The target is an acyl-CoA thioesterase from Deferribacterales, an enzyme of the family that splits acyl-CoA into a free acid and coenzyme A. The sequence used here may be one domain of it.

Target sequence: MMPGITGNTLPKRRKWKMNNPFFLEKEIVIQGYDIDYGGVVSNIVYIRWMDDLRTALLKEHYPIELMAEDGIAPVVNKTHAHYKRPSLFGDSLKAGIRITMLEKVRWEVEAEITKDGGKTVFTAVQSGAFVDLKSGRPVTVPSVLAEKWAEFRKEA

The starting binder is a minibinder of 84 residues.

Starting design: GESDDFSDEDFDDDGGTIRAIRAIIQFAKRVIRKLNKKSKKAKKIRKLLKKRLESRLKKGKKKHGDDPSYAPYFSALEELIKIL

The predicted pose of the binder on its target:
Amino acid sequence: MMPGITGNTLPKRRKWKMNNPFFLEKEIVIQGYDIDYGGVVSNIVYIRWMDDLRTALLKEHYPIELMAEDGIAPVVNKTHAHYKRPSLFGDSLKAGIRITMLEKVRWEVEAEITKDGGKTVFTAVQSGAFVDLKSGRPVTVPSVLAEKWAEFRKEA
Amino acid sequence: GESDDFSDEDFDDDGGTIRAIRAIIQFAKRVIRKLNKKSKKAKKIRKLLKKRLESRLKKGKKKHGDDPSYAPYFSALEELIKIL
Repeated sequence: MMPGITGNTLPKRRKWKMNNPFFLEKEIVIQGYDIDYGGVVSNIVYIRWMDDLRTALLKEHYPIELMAEDGIAPVVNKTHAHYKRPSLFGDSLKAGIRITMLEKVRWEVEAEITKDGGKTVFTAVQSGAFVDLKSGRPVTVPSVLAEKWAEFRKEA
Repeated sequence: GESDDFSDEDFDDDGGTIRAIRAIIQFAKRVIRKLNKKSKKAKKIRKLLKKRLESRLKKGKKKHGDDPSYAPYFSALEELIKIL
């Protein structure tokens, strides 16, 4: 059972299925060098964690080896981040990340980091595109991703 | 309200071009770091990446070679090509 998702759980109108193939949860271990002089995780560290989460999310579906072989790289165009609570050394952090949109040349992900069993410390939405390494121009979302996304969307 | 225009404006001007080159540089660094294995497949992937970066650099210099704001990105690409 998902703790903290009792009578105030997911909106029933959401079209995102519980079986979203592009979802990952992982523990984040805070390192001493993540902490600034104010005693909290520095804001820039959360952005680097977003890079790590996106890479980990895609590892099972379109890993960096295949991207390099195909000559395609992701580029982030926008990040909307909210730093809701401080994270302190010793906090137990859990991150979740999911793809929320794949269209033609664009992608979007949503992430949340919680501490101590459910207190949100950080949320972000990132969007961008895939680019061809030779031309630098946007390309269509790779079929390996687009096909899984289309199948997921049909299972409404 | 807010516009959903991040596809066209992000890649149709010099700002989009620089952003793409920076992303390509960061991607190549990650490949080098993660695929610095001695396997035949990793060596093949590195060779393909090198060829693609050479093409990217050539095109970039042809279009923006006279623009000093691109010089650091061209230098970064050259360095990556050298170590691949």

It meets the target through an N-terminal loop and two helices. In the loop, binder Phe6 and Asp10 reach target Arg106, Asp10 through a salt bridge, while Phe11 lies against Val75, Ala129 and Pro138. The first helix sets Phe27 into a nonpolar patch of the target formed by Ile64, Met67, Ala68, Ala73, Pro74 and Leu133, with Val31 beside it on Ile64 and Ala68. The second helix lays Ile45 and Leu48 along the target's Glu65-Glu69 stretch. Farther along, Arg52 and Arg56 hydrogen-bond to target backbone, Arg52 at Ala68 and Glu69, Arg56 at Lys134 and Ser135. Every structure here is a model, and every effect on binding is a calculated score for the interface, not a laboratory result. Each variant below is built on the running best, the most favorable design up to that point.

The first variant carries Phe6→Thr, in the N-terminal loop. Phe6 rests its aromatic ring on target Arg106. The substitution is computed to be unfavorable, so the starting design stays the running best. Thr6 is not placed with confidence, so its contacts cannot be read. A likely reason is that threonine, small and without a ring, offers Arg106 much less surface.

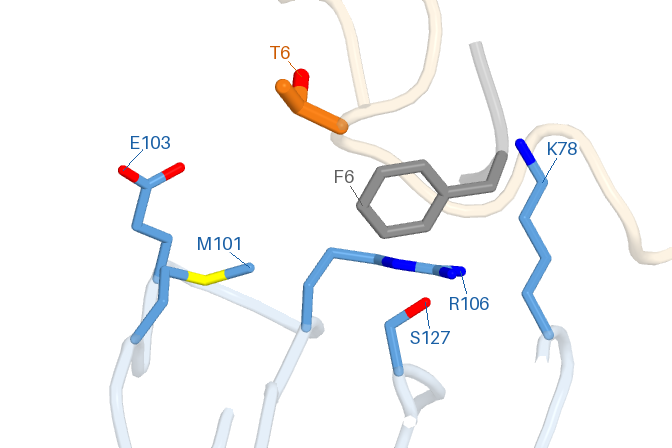
The Phe6→Thr variant laid onto the earlier design's pose, with the old side chain in gray, the new one in orange and target Lys78, Met101, Glu103, Arg106 and Ser127 in blue. Throughout, dashed lines are the polar contacts of just the one model drawn; some don't hold up in repeat predictions, and the text doesn't count them.

Next comes Ser3→Leu, near the start of the same loop. Ser3 has no lasting contact with the target. This change is computed to be favorable, and the variant becomes the running best. Leu3 now sits against target Val105, and nearby Phe6 adds contacts with Val105 and Ala129. Leucine probably helps because it brings a nonpolar side chain to a nonpolar neighbor, where serine brought little.

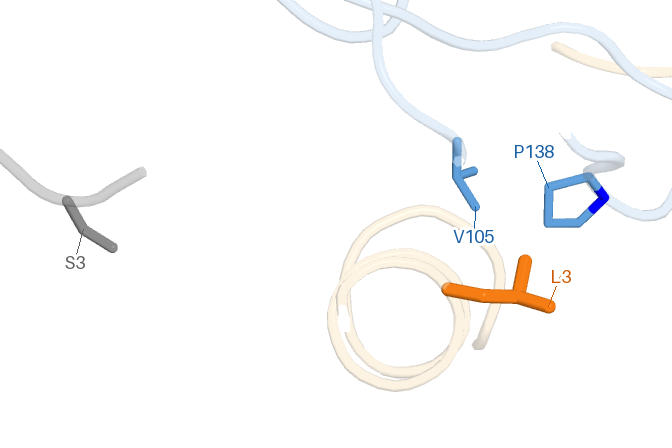
Ser3→Leu, with the old binder laid onto the new pose and target Val105 and Pro138 drawn.

The following variant pairs two substitutions in the first helix, Phe27→Lys and Lys34→His. Phe27 fills the patch of Ile64, Met67, Ala68, Ala73 and Leu133, and Lys34 lies along Ile64. Together they are computed to be strongly unfavorable, and the running best is kept. Neither new side chain has a reliable position in the model. Placing a charged lysine where a phenylalanine met a nonpolar patch is a plausible cause, though the pair does not show how much His34 contributes.

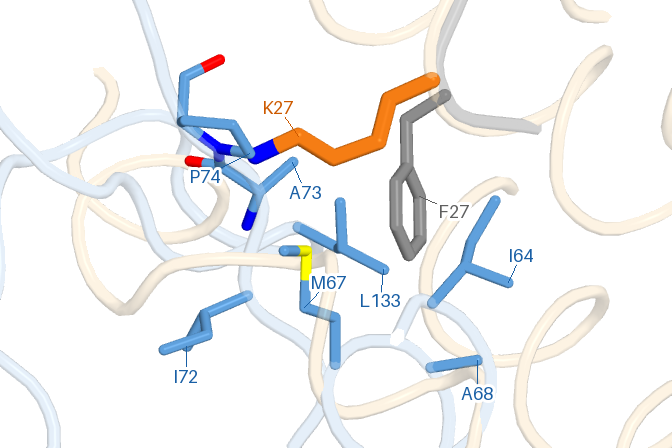
Phe27→Lys laid onto the earlier design's pose, with target Ile64, Met67, Ala68, Ile72, Ala73, Pro74 and Leu133 drawn.

Arg30→Phe and Arg52→Asp are tried together. Arg30, in the first helix, hydrogen-bonds to target Thr55 and packs against Ile64. Arg52, in the second, hydrogen-bonds to the backbone of Ala68 and Glu69 and covers Gly71, Leu133 and Lys134. The score for this variant is computed to be unfavorable, and it is set aside. Phe30 makes only glancing contact with Asp51, Arg54, Thr55 and Ile64, and Asp52 has no stable partner on the target. The binder also shifts, and its Arg33 now forms a salt bridge with target Asp52. The lost arginine contacts probably matter, but the two substitutions cannot be separated.

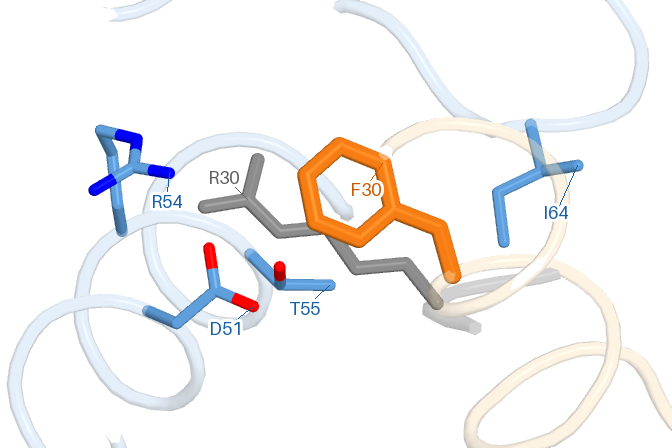
Arg30→Phe, with the old binder laid onto the new pose and target Asp51, Arg54, Thr55 and Ile64 drawn.

Leu35→Tyr changes the loop that follows the first helix, where Leu35 lies against target Glu65. It is computed to be strongly unfavorable, and the running best does not change. The model gives no dependable position for Tyr35. Tyrosine is larger and more polar than leucine and may not fit this spot, but the contacts alone do not establish that.

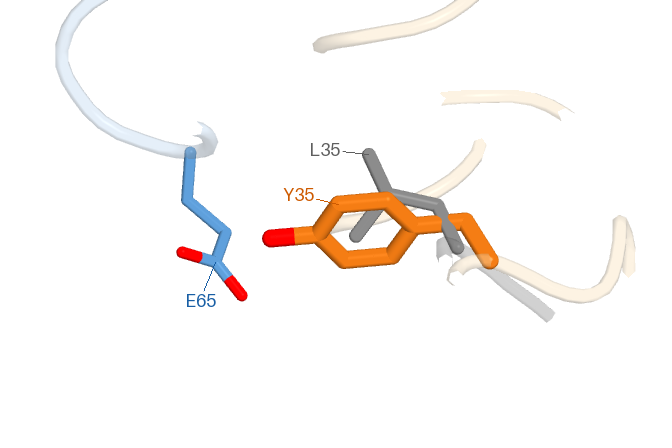
Leu35→Tyr laid onto the earlier design's pose, with target Glu65 drawn.

Ser7→Asp returns to the N-terminal loop. Ser7 only grazes target Pro138. Here too the change is computed to be unfavorable, and Ser7 stays. Asp7 makes no lasting contact, while Ile24 loses Val131 and Arg56 loses Leu133 and Lys134. A negative charge has little to gain beside a nonpolar proline, which may be part of the reason.

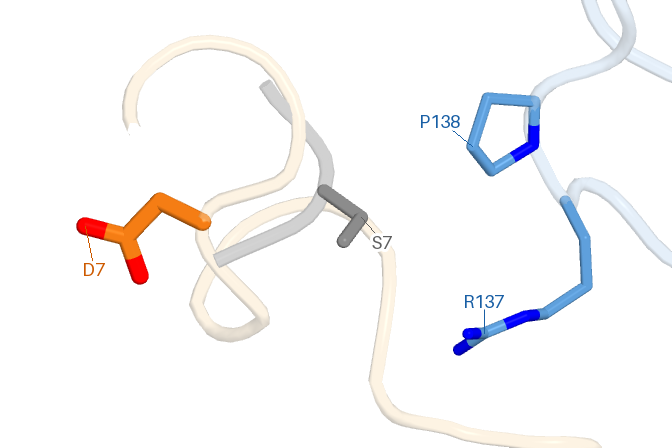
Ser7→Asp, with target Arg137 and Pro138 drawn.

Phe11→Leu is the next substitution. In the running best, Phe11 packs against target Val131 and Pro138. Its replacement is computed to be unfavorable and is not carried forward. Leu11 keeps neither contact. Leucine is also nonpolar, so the likely loss is the size and flat ring of phenylalanine.

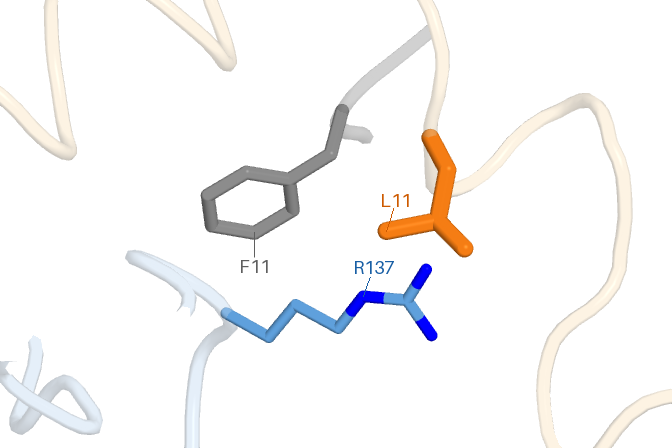
Phe11→Leu, with the old binder laid onto the new pose and target Arg137 drawn.

Arg56→Phe and Lys59→Ala then alter the second helix together. Arg56 packs against target Leu133, Lys134 and Ser135, and Lys59 brushes Lys134 and Ser135. As a pair they are computed to be unfavorable, so both original residues remain. Phe56 still covers Lys134 and Ser135 but not Leu133, Ala59 touches nothing steadily, and Ser55 loses Lys134. The reduced contact may explain the result, without showing which substitution costs more.

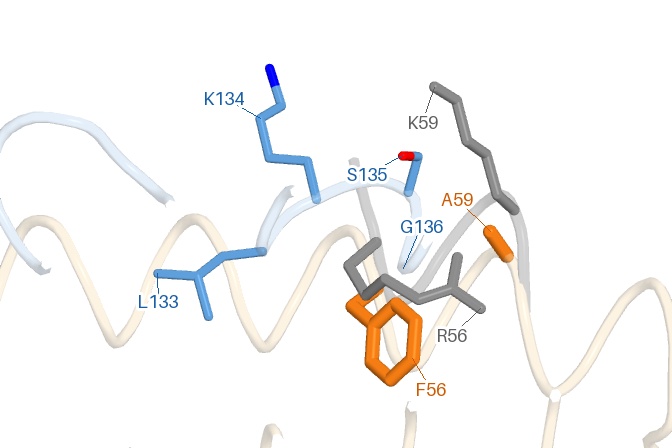
Arg56→Phe and Lys59→Ala, with target Leu133, Lys134, Ser135 and Gly136 drawn.

Phe11→Leu appears again, now joined by Arg56→Trp. The original residues make the contacts just described: Phe11 with Val131 and Pro138, Arg56 with Leu133, Lys134 and Ser135. This combination is computed to be neutral, about level with the running best, which is retained. Leu11 again lacks a steady contact, but Trp56 hydrogen-bonds to the backbone of Leu133 and packs on Lys134 and Ser135. The pose moves, and Arg19 gains Val131, Pro138 and a hydrogen bond to the backbone of Gly136. Since Phe11→Leu alone is unfavorable, Trp56 may offset its cost, though Arg56→Trp is not tested alone.

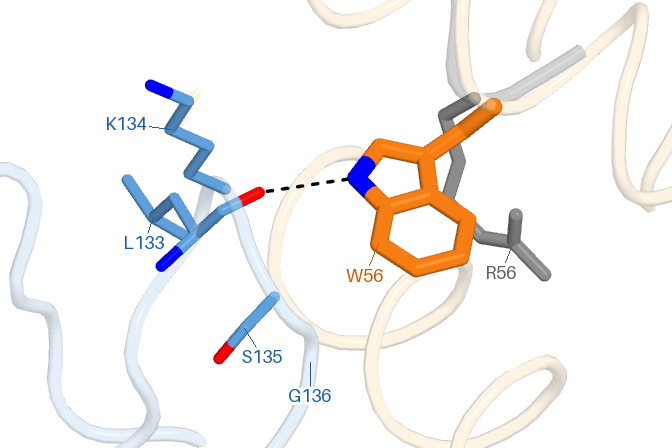
Arg56→Trp, with the old binder laid onto the new pose and target Leu133, Lys134, Ser135 and Gly136 drawn.

Leu49→Ile makes a small change in the second helix, where Leu49 just reaches target Leu133. Small as it is, it is computed to be unfavorable and goes no further. Ile49 has no steady contact. Elsewhere Ala23 loses Val75, Ile24 loses Val131 and Arg30 loses Ile64, while Lys41 gains Glu65 and Ile45 gains Ala68. The two side chains are alike in size and polarity, and the contacts do not explain why this swap disturbs others so far away.

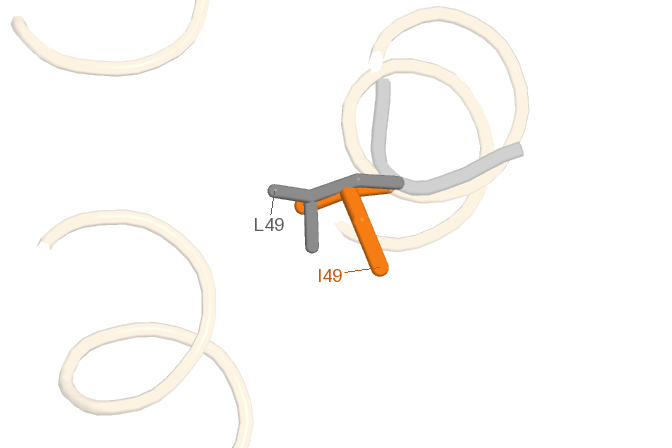
Leu49→Ile, with the old binder laid onto the new pose and no target residue close enough to be drawn.

Ile45→Arg puts a positive charge in the second helix, where Ile45 packs against target Glu69. The variant is computed to be unfavorable, and Ile45 is kept. Arg45 does form a salt bridge with Glu69 and also packs on Glu65. Yet Phe6 loses Arg106, Arg30 loses Ile64 and Arg56 loses Leu133. The new charge pair evidently does not make up for the change as a whole, and the contacts do not say why.

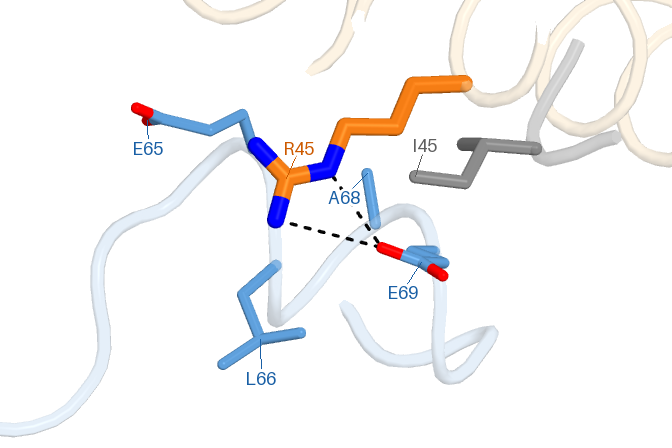
Ile45→Arg, with target Glu65, Leu66, Ala68 and Glu69 drawn.

Leu3→His and Leu35→Lys are made together in two loops. Leu3 lies on target Val105, and Leu35 on Glu65. The pair is computed to be strongly unfavorable, leaving the running best in place. Neither His3 nor Lys35 holds a target contact, the pose shifts, and Phe6 loses Val105, Arg106 and Ala129. Replacing two nonpolar side chains with more polar ones probably weakens both anchors, but the shares are unknown.

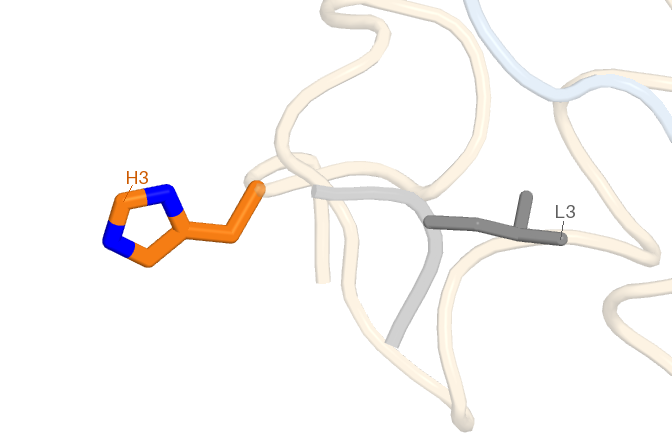
Leu3→His, with the old binder laid onto the new pose and no target residue close enough to be drawn.

Phe11→Ser tests the loop phenylalanine once more, at its contacts with target Val131 and Pro138. It is computed to be unfavorable, and Phe11 remains. Ser11 has no steady contact, and with a shifted pose Phe6 loses Val105, Ala23 loses Val75 and Ile24 loses Val131. Serine is small and polar, so it likely cannot replace the broad nonpolar ring.

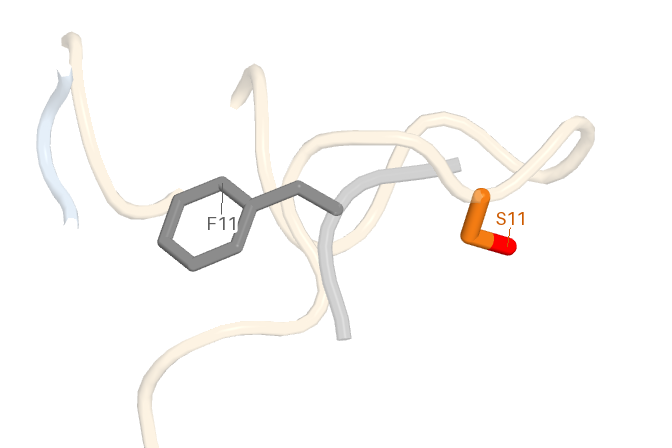
Phe11→Ser, with the old binder laid onto the new pose and no target residue close enough to be drawn.

Arg30→Ile and Arg56→Glu come next, one in each helix. Arg30 hydrogen-bonds to target Thr55 and packs on Ile64, and Arg56 packs on Leu133, Lys134 and Ser135. Together they are computed to be strongly unfavorable, and neither is adopted. Ile30 keeps Ile64 but not the hydrogen bond, while Glu56 only skims Leu133 and Lys134. The pose shifts, and Phe11 and Ile24 both lose Val131. Losing the arginines' polar and packing contacts is a reasonable explanation, with no way to divide the blame.

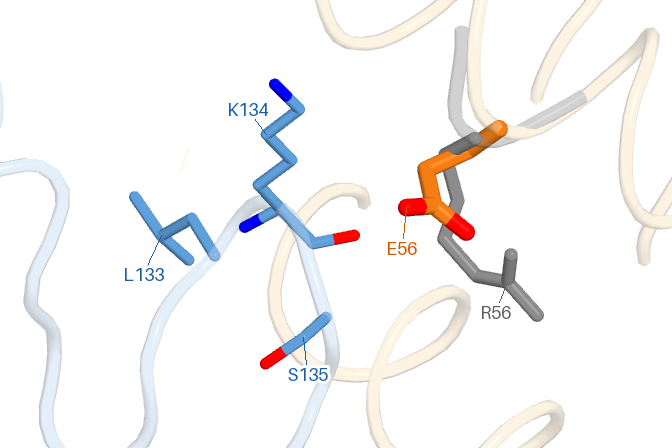
Arg56→Glu, with the old binder laid onto the new pose and target Leu133, Lys134 and Ser135 drawn.

Asp10→Trp and Lys41→Arg are then combined. Asp10, in the N-terminal loop, packs on target Asn77 and forms a salt bridge with Arg106. Lys41, in the second helix, has a salt bridge with Glu69. The pair is computed to be favorable and becomes the running best. Trp10 gives up the salt bridge but packs on both Val75 and Asn77, Arg41 keeps its bond to Glu69, and Leu3 gains Pro138. The broad aromatic surface of Trp10 may account for much of the gain, although Lys41→Arg is not tested separately.

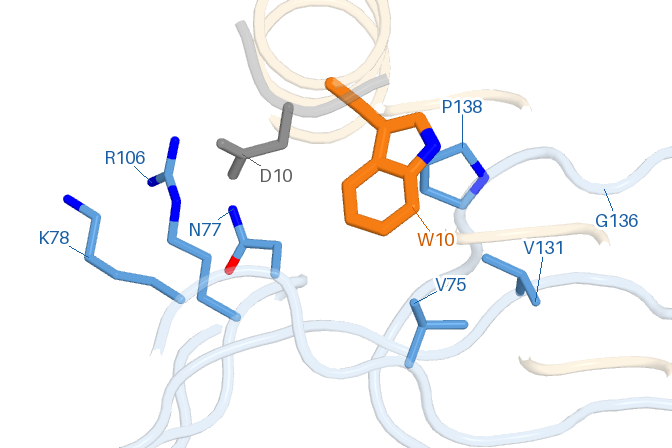
Asp10→Trp, with target Val75, Asn77, Lys78, Arg106, Val131, Gly136 and Pro138 drawn.

Arg52→His and Arg56→Gly change two arginines of the second helix. Arg52 hydrogen-bonds to the backbone of target Ala68 and Glu69 and packs on Gly71, Leu133 and Lys134. Arg56 does the same with the backbone of Lys134 and Ser135 and packs on both. This variant is computed to be unfavorable, and both arginines stay. His52 retains only Gly71 and Leu133, and Gly56 barely reaches Leu133 and Lys134. Glu2 gains contacts at Lys104 and Val105, but the shorter side chains likely cost more than that returns.

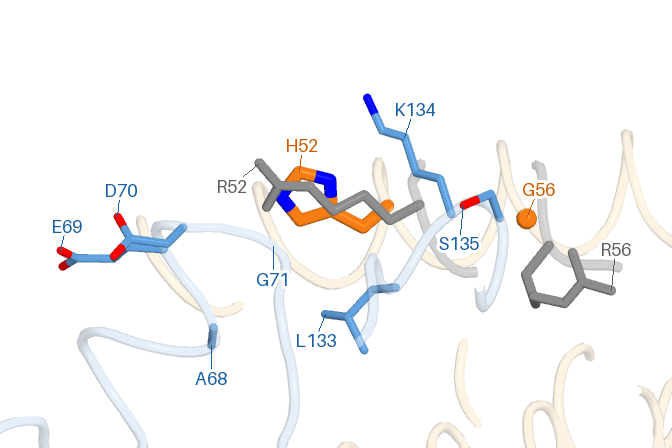
Arg52→His and Arg56→Gly, with target Ala68, Glu69, Asp70, Gly71, Leu133, Lys134 and Ser135 drawn.

Ala20→Val enlarges a small side chain in the first helix, where Ala20 packs on target Gly136. It is computed to be favorable, and the variant becomes the running best. Val20 still packs on Gly136. Glu2 gains packing on Val105 and a hydrogen bond to its backbone, and the backbone of Asp5 hydrogen-bonds to Asn77, while Phe6 loses Val105 and Pro138. Valine's extra nonpolar bulk may help at Gly136, but the listed contacts do not isolate that effect.

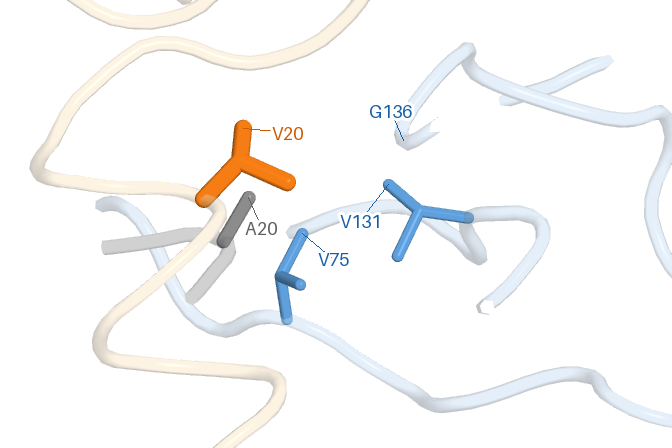
Ala20→Val, with target Val75, Val131 and Gly136 drawn.

This variant is the overall best. It carries Ser3→Leu, Asp10→Trp, Ala20→Val and Lys41→Arg, and relative to the starting design it is computed to be strongly favorable.

Final design: GELDDFSDEWFDDDGGTIRVIRAIIQFAKRVIRKLNKKSKRAKKIRKLLKKRLESRLKKGKKKHGDDPSYAPYFSALEELIKIL

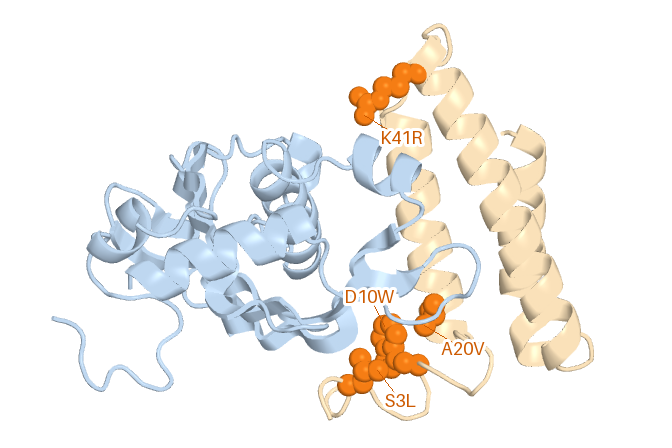
The whole final complex, with the target in pale blue, the binder in pale orange and the side chains that differ from the start as orange spheres.

What this target wants, according to the predictions, is a nonpolar and partly aromatic loop beside two helices that keep their arginines. In the loop, they favor leucine at position 3, near target Val105 and Pro138, and phenylalanine at positions 6 and 11. Threonine fails at 6, and both leucine and serine fail at 11 when tried alone. Tryptophan at 10, against Val75 and Asn77, belongs to a favorable pair, so its own share is unproven. Aspartate at 7 is best avoided.

In the first helix, Phe27 fills the target's nonpolar patch, and the predictions disfavor lysine there, though that was tested only alongside Lys34→His. Valine at 20 is favored against Gly136. Just after the helix, leucine suits position 35: tyrosine alone is strongly unfavorable, and lysine is so within a pair.

In the second helix, the predictions favor isoleucine at 45 over arginine, even though arginine gains a salt bridge, and leucine at 49 over isoleucine. A positive charge at 41 pairs with Glu69. Arginine at 52 reaches the backbone of Ala68 and Glu69, and no variant that replaces it does better. At 56, arginine is the safe choice: phenylalanine, glutamate and glycine all appear in unfavorable pairs, while tryptophan appears in a neutral one and remains an open question. Arginine at 30 also looks worth keeping, with the same caution, since both of its replacements were tested only in pairs.